Interviewer: The target is the GcrA cell cycle regulator from Acetobacter: MSRRNEWTPEDDSAVAAGVLSGRTAREIGEGIGRTHRAVSVRITHLRKAGSIPKVNITSAEIAAQEAVEERKRWKRAKKRAFADKCRLDAKGPSYAARMLGCSVREVRELLAECRKLKEQDAWKDKRTRSCSRCHKVFTTPHKCRFLCDSCNSYASSMGW

The starting minibinder is: KFDIDKILDDLAFVFDILLDDNEDIDVPLSRKIRRIQRQRGGGGDDIDRVSYIVKQMKIEFSRVASNLPGKQRRQVQSVFNTPLSELYEEIKKQ

A model of the two together, with the target as the first chain:
Amino acid sequence: MSRRNEWTPEDDSAVAAGVLSGRTAREIGEGIGRTHRAVSVRITHLRKAGSIPKVNITSAEIAAQEAVEERKRWKRAKKRAFADKCRLDAKGPSYAARMLGCSVREVRELLAECRKLKEQDAWKDKRTRSCSRCHKVFTTPHKCRFLCDSCNSYASSMGW
Amino acid sequence: KFDIDKILDDLAFVFDILLDDNEDIDVPLSRKIRRIQRQRGGGGDDIDRVSYIVKQMKIEFSRVASNLPGKQRRQVQSVFNTPLSELYEEIKKQ
Repeated sequence: MSRRNEWTPEDDSAVAAGVLSGRTAREIGEGIGRTHRAVSVRITHLRKAGSIPKVNITSAEIAAQEAVEERKRWKRAKKRAFADKCRLDAKGPSYAARMLGCSVREVRELLAECRKLKEQDAWKDKRTRSCSRCHKVFTTPHKCRFLCDSCNSYASSMGW
Repeated sequence: KFDIDKILDDLAFVFDILLDDNEDIDVPLSRKIRRIQRQRGGGGDDIDRVSYIVKQMKIEFSRVASNLPGKQRRQVQSVFNTPLSELYEEIKKQ
């Protein structure tokens, strides 16, 4: 399981710093180009060598369970991103389903989740504006919306 | 029309998902795919570049697949066989 010749002191420093700052093995691995399992094995080695603190067994069990749940969330998030990438590339849900090894129904569920999360993120950056037509003050999560709902609906109905 | 780089992007993305829990992979296959994408290949035209990339990908795929458990190996084979095999057959027509 050990990694030959490809573990550098810079990688070891990044691993140690990541552990001490509370980052997961997956987060550390994404930053240095290693799998989370390779990082986990290296963390064990660095702990045995005294480069990072040992954890007690109860803390290790809690961290292991949290890592399993974090991995599930990470994998689901990656599947959502891939399904959305396929949608943006106009490749269709059957292509995404074949590549992910899942059903078209699951792809559609992933895309629905992606839309919900994008809407949630948009509202984190909500903004207040004056309508370009009627000058009424309104709030929108959309950076390119400059008309209030009434004026925007009117403009859409005119077909311009 | 023909975009080997987009197909390799998709393969790299999906392989990160499928091979996430394999302890025997030290460097992610996606990183190897990116390295291959940056190489110019043995010839000067698009057909030669695609042929080089497909050959290199088959070598790396075979090496990784030979070390995978049977279920995971079949998943990786299913993902690999359609996009690049179709492109390879298209190249052979020319």

Designer: All structures and binding effects here are computed predictions, with nothing measured experimentally.

Interviewer: The first step makes binder swaps D21E and P28I. Loop residue Asp21 forms a salt bridge with target Arg71, and Pro28 in helix 2 rests against target Gly33, Arg34 and Thr35. Favourable or unfavourable?

Designer: Strongly unfavourable, as predicted. No reliable binding pose emerges, so contacts cannot explain why.

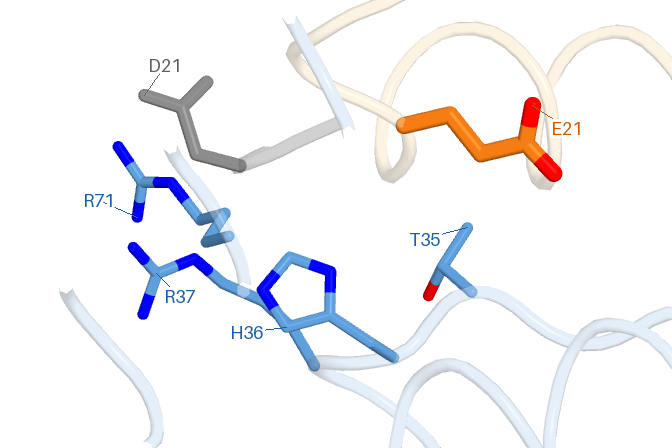
D21E, overlaid on the earlier pose near target Thr35, His36, Arg37 and Arg71, with the old side chain gray, the new orange and target residues blue. Here and below, any dashes link polar atoms that lie close in one sampled model; some don't hold up in repeat predictions, and the text doesn't count them.

Interviewer: In helix 1, Lys6 grazes target Lys91, while Ile17 packs against target Lys75, Lys78 and Lys79. Do K6R and I17V strengthen binding?

Designer: No, predicted binding weakens greatly, and the pose is uncertain. Valine may cover those lysines' hydrocarbon stems less well, though either swap could be responsible.

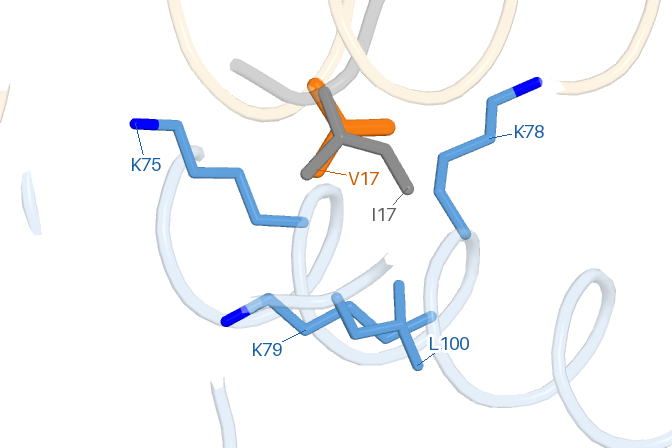
I17V beside target Lys75, Lys78, Lys79 and Leu100.

Interviewer: Leu11 in helix 1 brushes target Met99, and Asp24 in helix 2 has no lasting contact. Are L11R and D24F deleterious?

Designer: Yes, severely, by prediction. Neither residue gains contacts. The binder shifts, adding salt bridges elsewhere but parting its Phe13 from target Ala81. The cause is unclear.

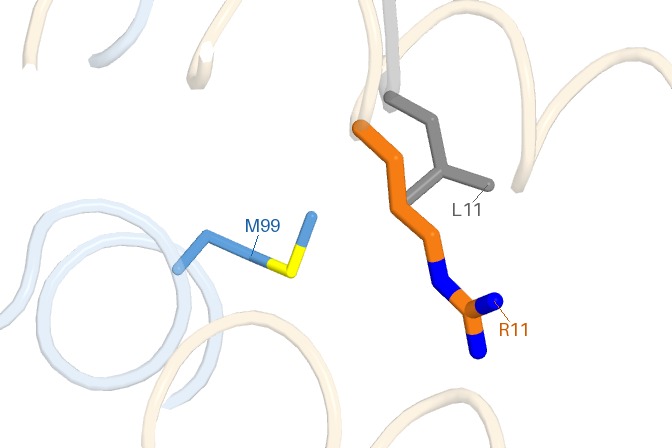
L11R beside target Met99.

Interviewer: Val14 in helix 1 sits against target Phe82 and Met99, and Asp21 pairs with target Arg71. How do V14N and D21T fare?

Designer: They are predicted to be very unfavourable, with no dependable pose. Polar asparagine probably suits that greasy patch poorly, and threonine cannot keep the salt bridge.

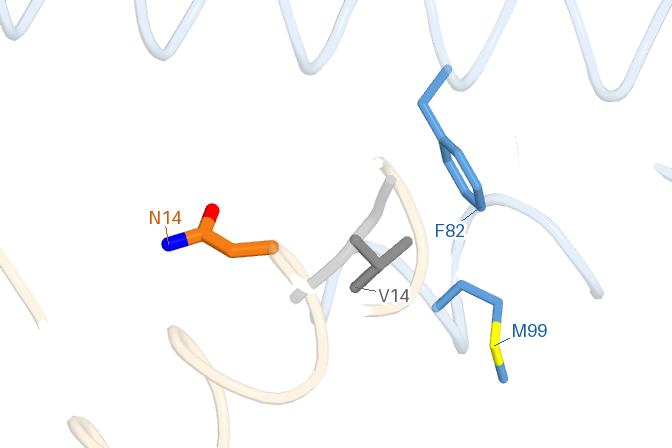
V14N beside target Phe82 and Met99.

Interviewer: Loop residue Asn22 skims target Arg37, and Val79 in helix 4 leans on target Met99. Do N22R and V79A give stronger binding?

Designer: Yes, stronger binding is predicted, and this becomes the working design. Arg22 makes no steady contact, while Ala79 keeps target Met99. The pose shifts: binder Asp20 pairs with target Lys75, Ser78 hydrogen-bonds to target Arg98's backbone, and Thr82 meets target Tyr95, although Asp10 loses target Lys91. The smaller alanine may let helix 4 settle closer, but its effect is not isolated.

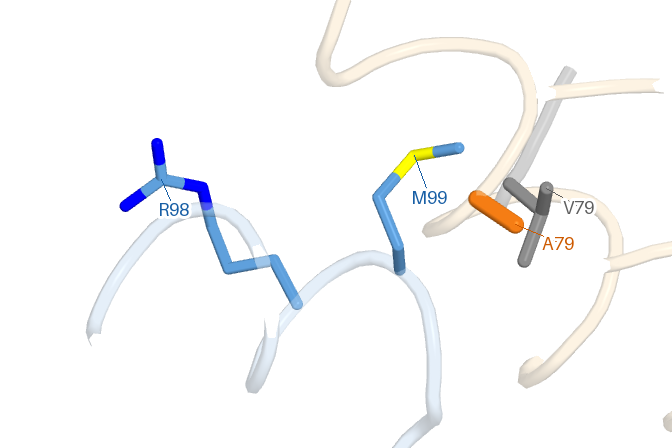
V79A beside target Arg98 and Met99.

Interviewer: In helix 1, Phe13 nestles against target Lys78, Ala81 and Phe82, and Ile17 against the target's lysine stems. Do F13W and I17L hurt binding?

Designer: Yes, the predicted harm is large, with no convincing pose. Bulkier tryptophan or differently branched leucine may fit poorly despite being hydrophobic.

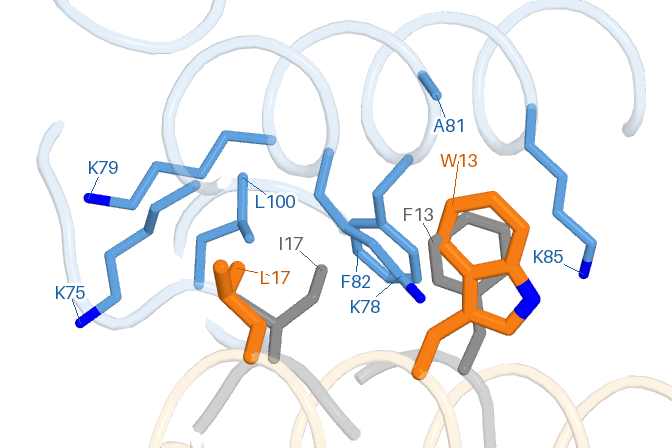
I17L and F13W among target Lys75, Lys78, Lys79, Ala81 and Phe82.

Interviewer: Asp16 in helix 1 just reaches target Trp74. Loop residue Asp20 lies against that ring and bridges to target Arg71 and Lys75. Are D16L and D20M favourable?

Designer: Highly unfavourable in the prediction, with no trustworthy pose. Removing two negative charges probably costs attraction to this positive surface.

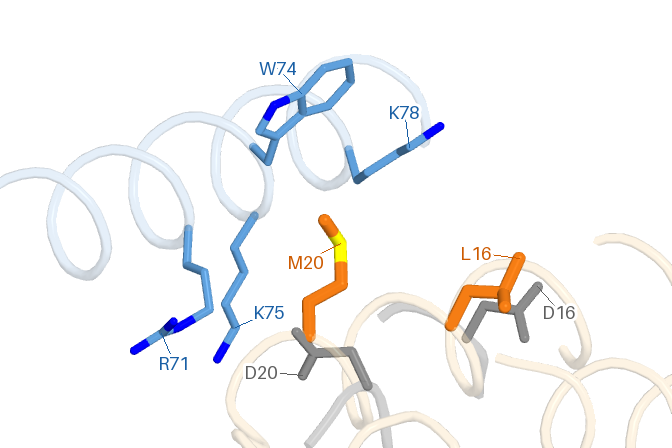
D20M and D16L near target Arg71, Trp74, Lys75 and Lys78.

Interviewer: Ala79 and Pro83 in helix 4 both contact target Met99. Do A79W and P83Q tighten binding?

Designer: No, modelled binding is much weaker. Trp79 touches target Met99 and hydrogen-bonds to its backbone, and Gln83 bonds to target Arg98. However, binder Ser78 loses its hydrogen bond and Thr82 leaves target Tyr95, suggesting that bulk unseats the helix.

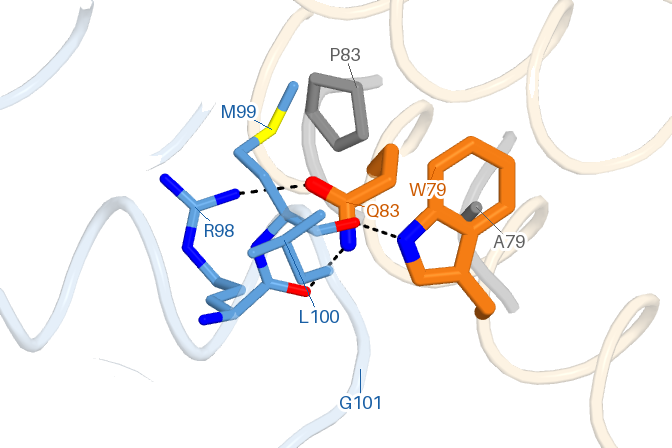
A79W and P83Q near target Arg98 and Met99, with the old binder overlaid on the new pose.

Interviewer: Leu11 lightly touches target Met99, and Ser78 in helix 4 bonds to target Arg98's backbone. Are L11Y and S78E deleterious?

Designer: No, they are predicted to be neutral, so the working design stays. Tyr11 remains peripheral, while Glu78 forms a salt bridge with target Arg98, perhaps an even trade for the hydrogen bond.

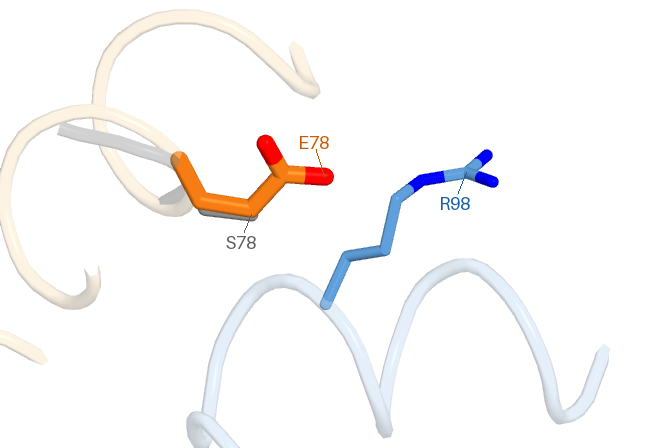
S78E beside target Arg98, with the old binder overlaid on the new pose.

Interviewer: A79M and P83L again replace the pair resting on target Met99. Favourable or unfavourable?

Designer: Very unfavourable, as computed. Met79 keeps that contact, but Leu83 makes no steady one, and binder Ser78 again loses its bond. Larger side chains seem unwelcome here even when nonpolar.

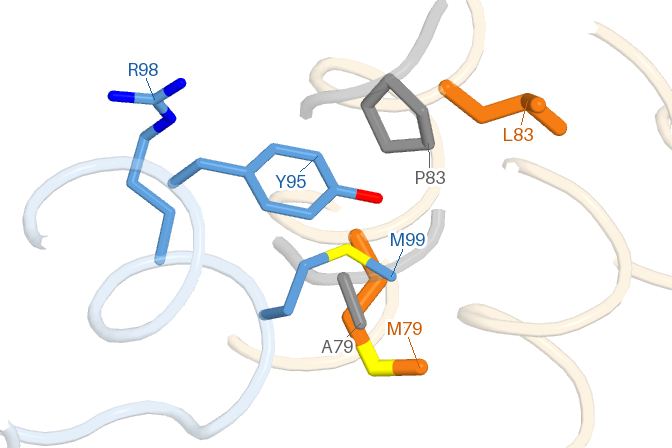
A79M and P83L near target Tyr95, Arg98 and Met99.

Interviewer: Asp10 in helix 1 touches target Phe82, bridges to target Lys85 and hydrogen-bonds to target Tyr95, close to target Asp89. Asp16 grazes target Trp74. Do D10H and D16E bind better than the working design?

Designer: Yes, predicted binding strengthens, and both swaps carry forward. His10 packs against target Phe82, Lys85, Asp89, Tyr95 and Met99, hydrogen-bonding to the aspartate and tyrosine. Glu16 lies against target Trp74 and bridges to target Lys78. Histidine probably relieves repulsion between two acids, while glutamate reaches farther; either could drive the gain.

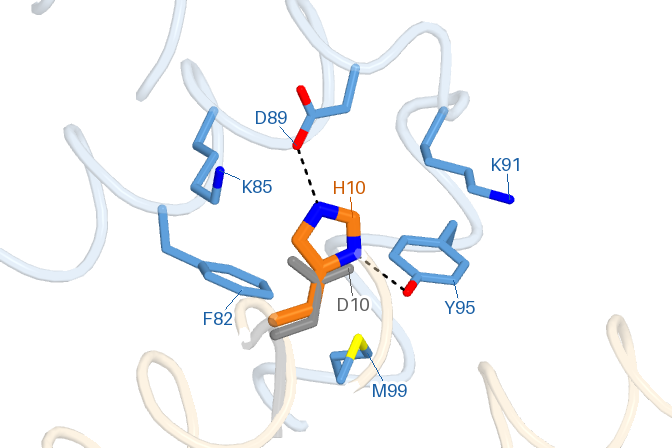
D10H among target Phe82, Lys85, Asp89, Tyr95 and Met99.

Interviewer: Phe13 now touches target Lys78, Ala81, Phe82 and Lys85. Leu18, also in helix 1, brushes target Met99 and Leu100. Are F13M and L18H harmful?

Designer: Yes, markedly so in the prediction. His18 only grazes target Leu100, Met13 misses target Lys78, and binder Asp20 loses its bridge to target Arg71. Flexible methionine may not replace the ring's broad surface.

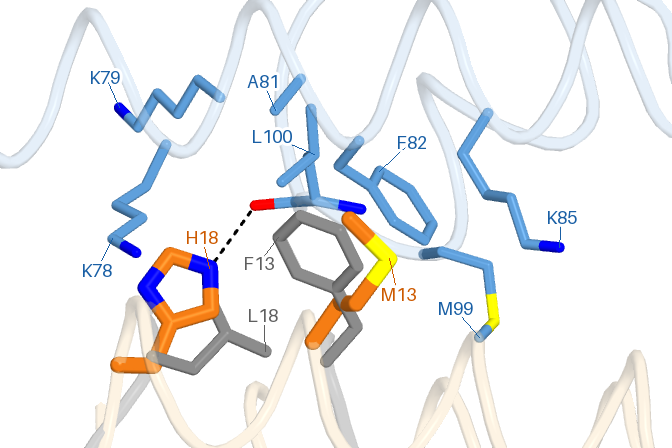
F13M and L18H near target Lys78, Ala81, Phe82, Lys85 and Leu100.

Interviewer: Suppose F13M removes that same ring alongside S62D, at a helix 3 position without steady target contact. Is that favourable?

Designer: It is predicted to be strongly unfavourable, leaving no reliable pose to inspect. The shared F13M is the likelier cause.

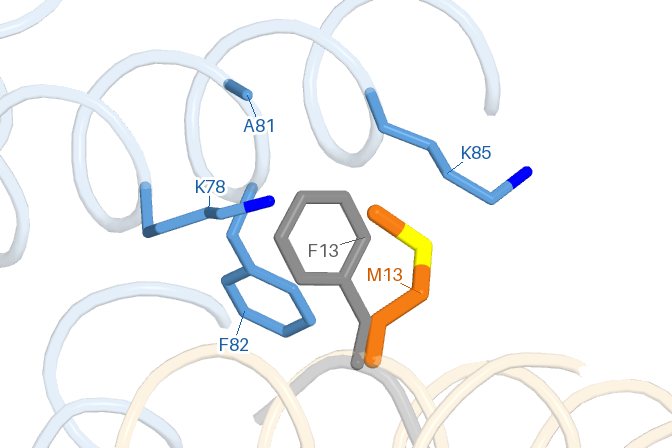
F13M beside target Lys78, Ala81, Phe82 and Lys85.

Interviewer: Val14 contacts target Phe82, Met99 and Leu100, while Lys93 in helix 4 has no regular target partner. Do V14A and K93R strengthen binding?

Designer: No, expected binding roughly matches the working design, which stays. Ala14 loses target Leu100 but keeps the other two, and His10 loses target Phe82. A smaller nonpolar residue appears tolerable.

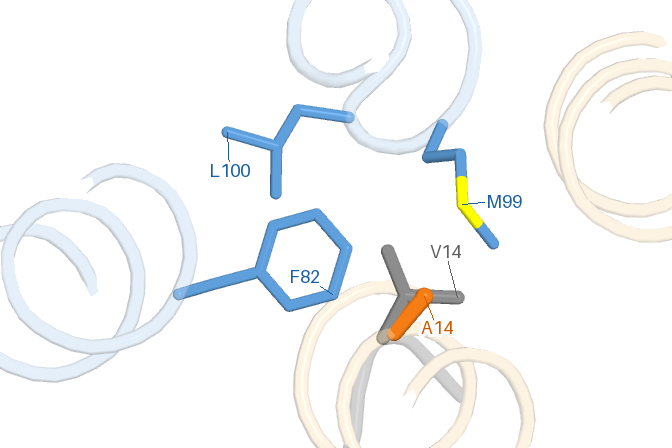
V14A beside target Phe82, Met99 and Leu100.

Interviewer: Is F13M, at the ring facing target Lys78 and Phe82, deleterious together with L68M, in a loop without lasting target contact?

Designer: Yes, predicted binding suffers greatly. Met68 gains no contact. Binder Asp9 gains a bridge to target Lys85, but Met13 again misses target Lys78 and Asp20 loses its bridge to target Arg71. The repetition implicates F13M, though it never appears alone.

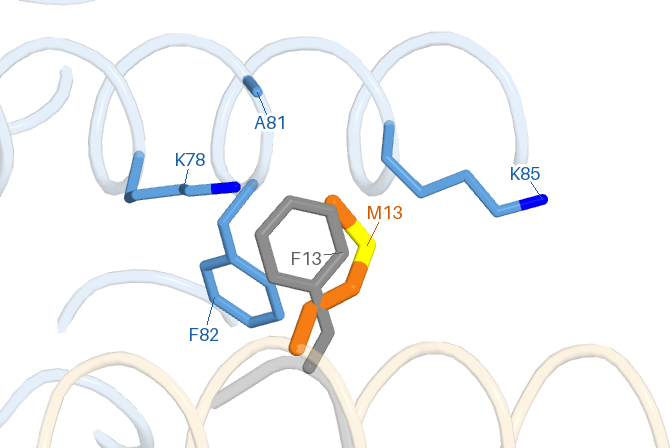
F13M among target Lys78, Ala81, Phe82 and Lys85.

Interviewer: Which design is best overall?

Designer: The one carrying D10H, D16E, N22R and V79A, with a confidently modelled interface and far better predicted binding than the start: KFDIDKILDHLAFVFEILLDDREDIDVPLSRKIRRIQRQRGGGGDDIDRVSYIVKQMKIEFSRVASNLPGKQRRQVQSAFNTPLSELYEEIKKQ

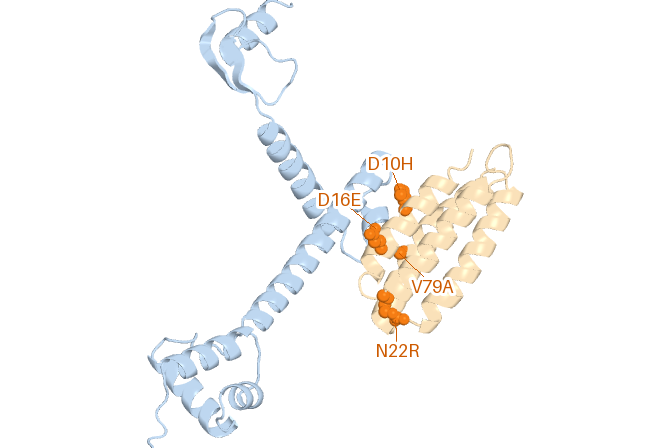
The final complex, with the target pale blue, the binder pale orange and changed side chains as orange spheres.

Interviewer: What does this target want from a binder?

Designer: The predictions favour a hydrophobic helix 1 face against target Phe82 and the nearby lysine stems: an aromatic Phe13, a branched Ile17, and valine or alanine at 14. Around it, they favour His10 hydrogen-bonding to target Asp89 and Tyr95, and acidic Glu16 and Asp20 facing target Lys78, Lys75 and Arg71.

On helix 4, they favour compact Ala79 and Pro83 against target Met99, with Ser78, Thr82 and Glu86 engaging the target around Tyr95 and Arg98. They argue against bulk at binder positions 79 and 83, replacing Phe13 or Ile17, asparagine at 14, and removing the acids at 16 and 20. Since every step pairs two swaps, each single-position preference remains an inference.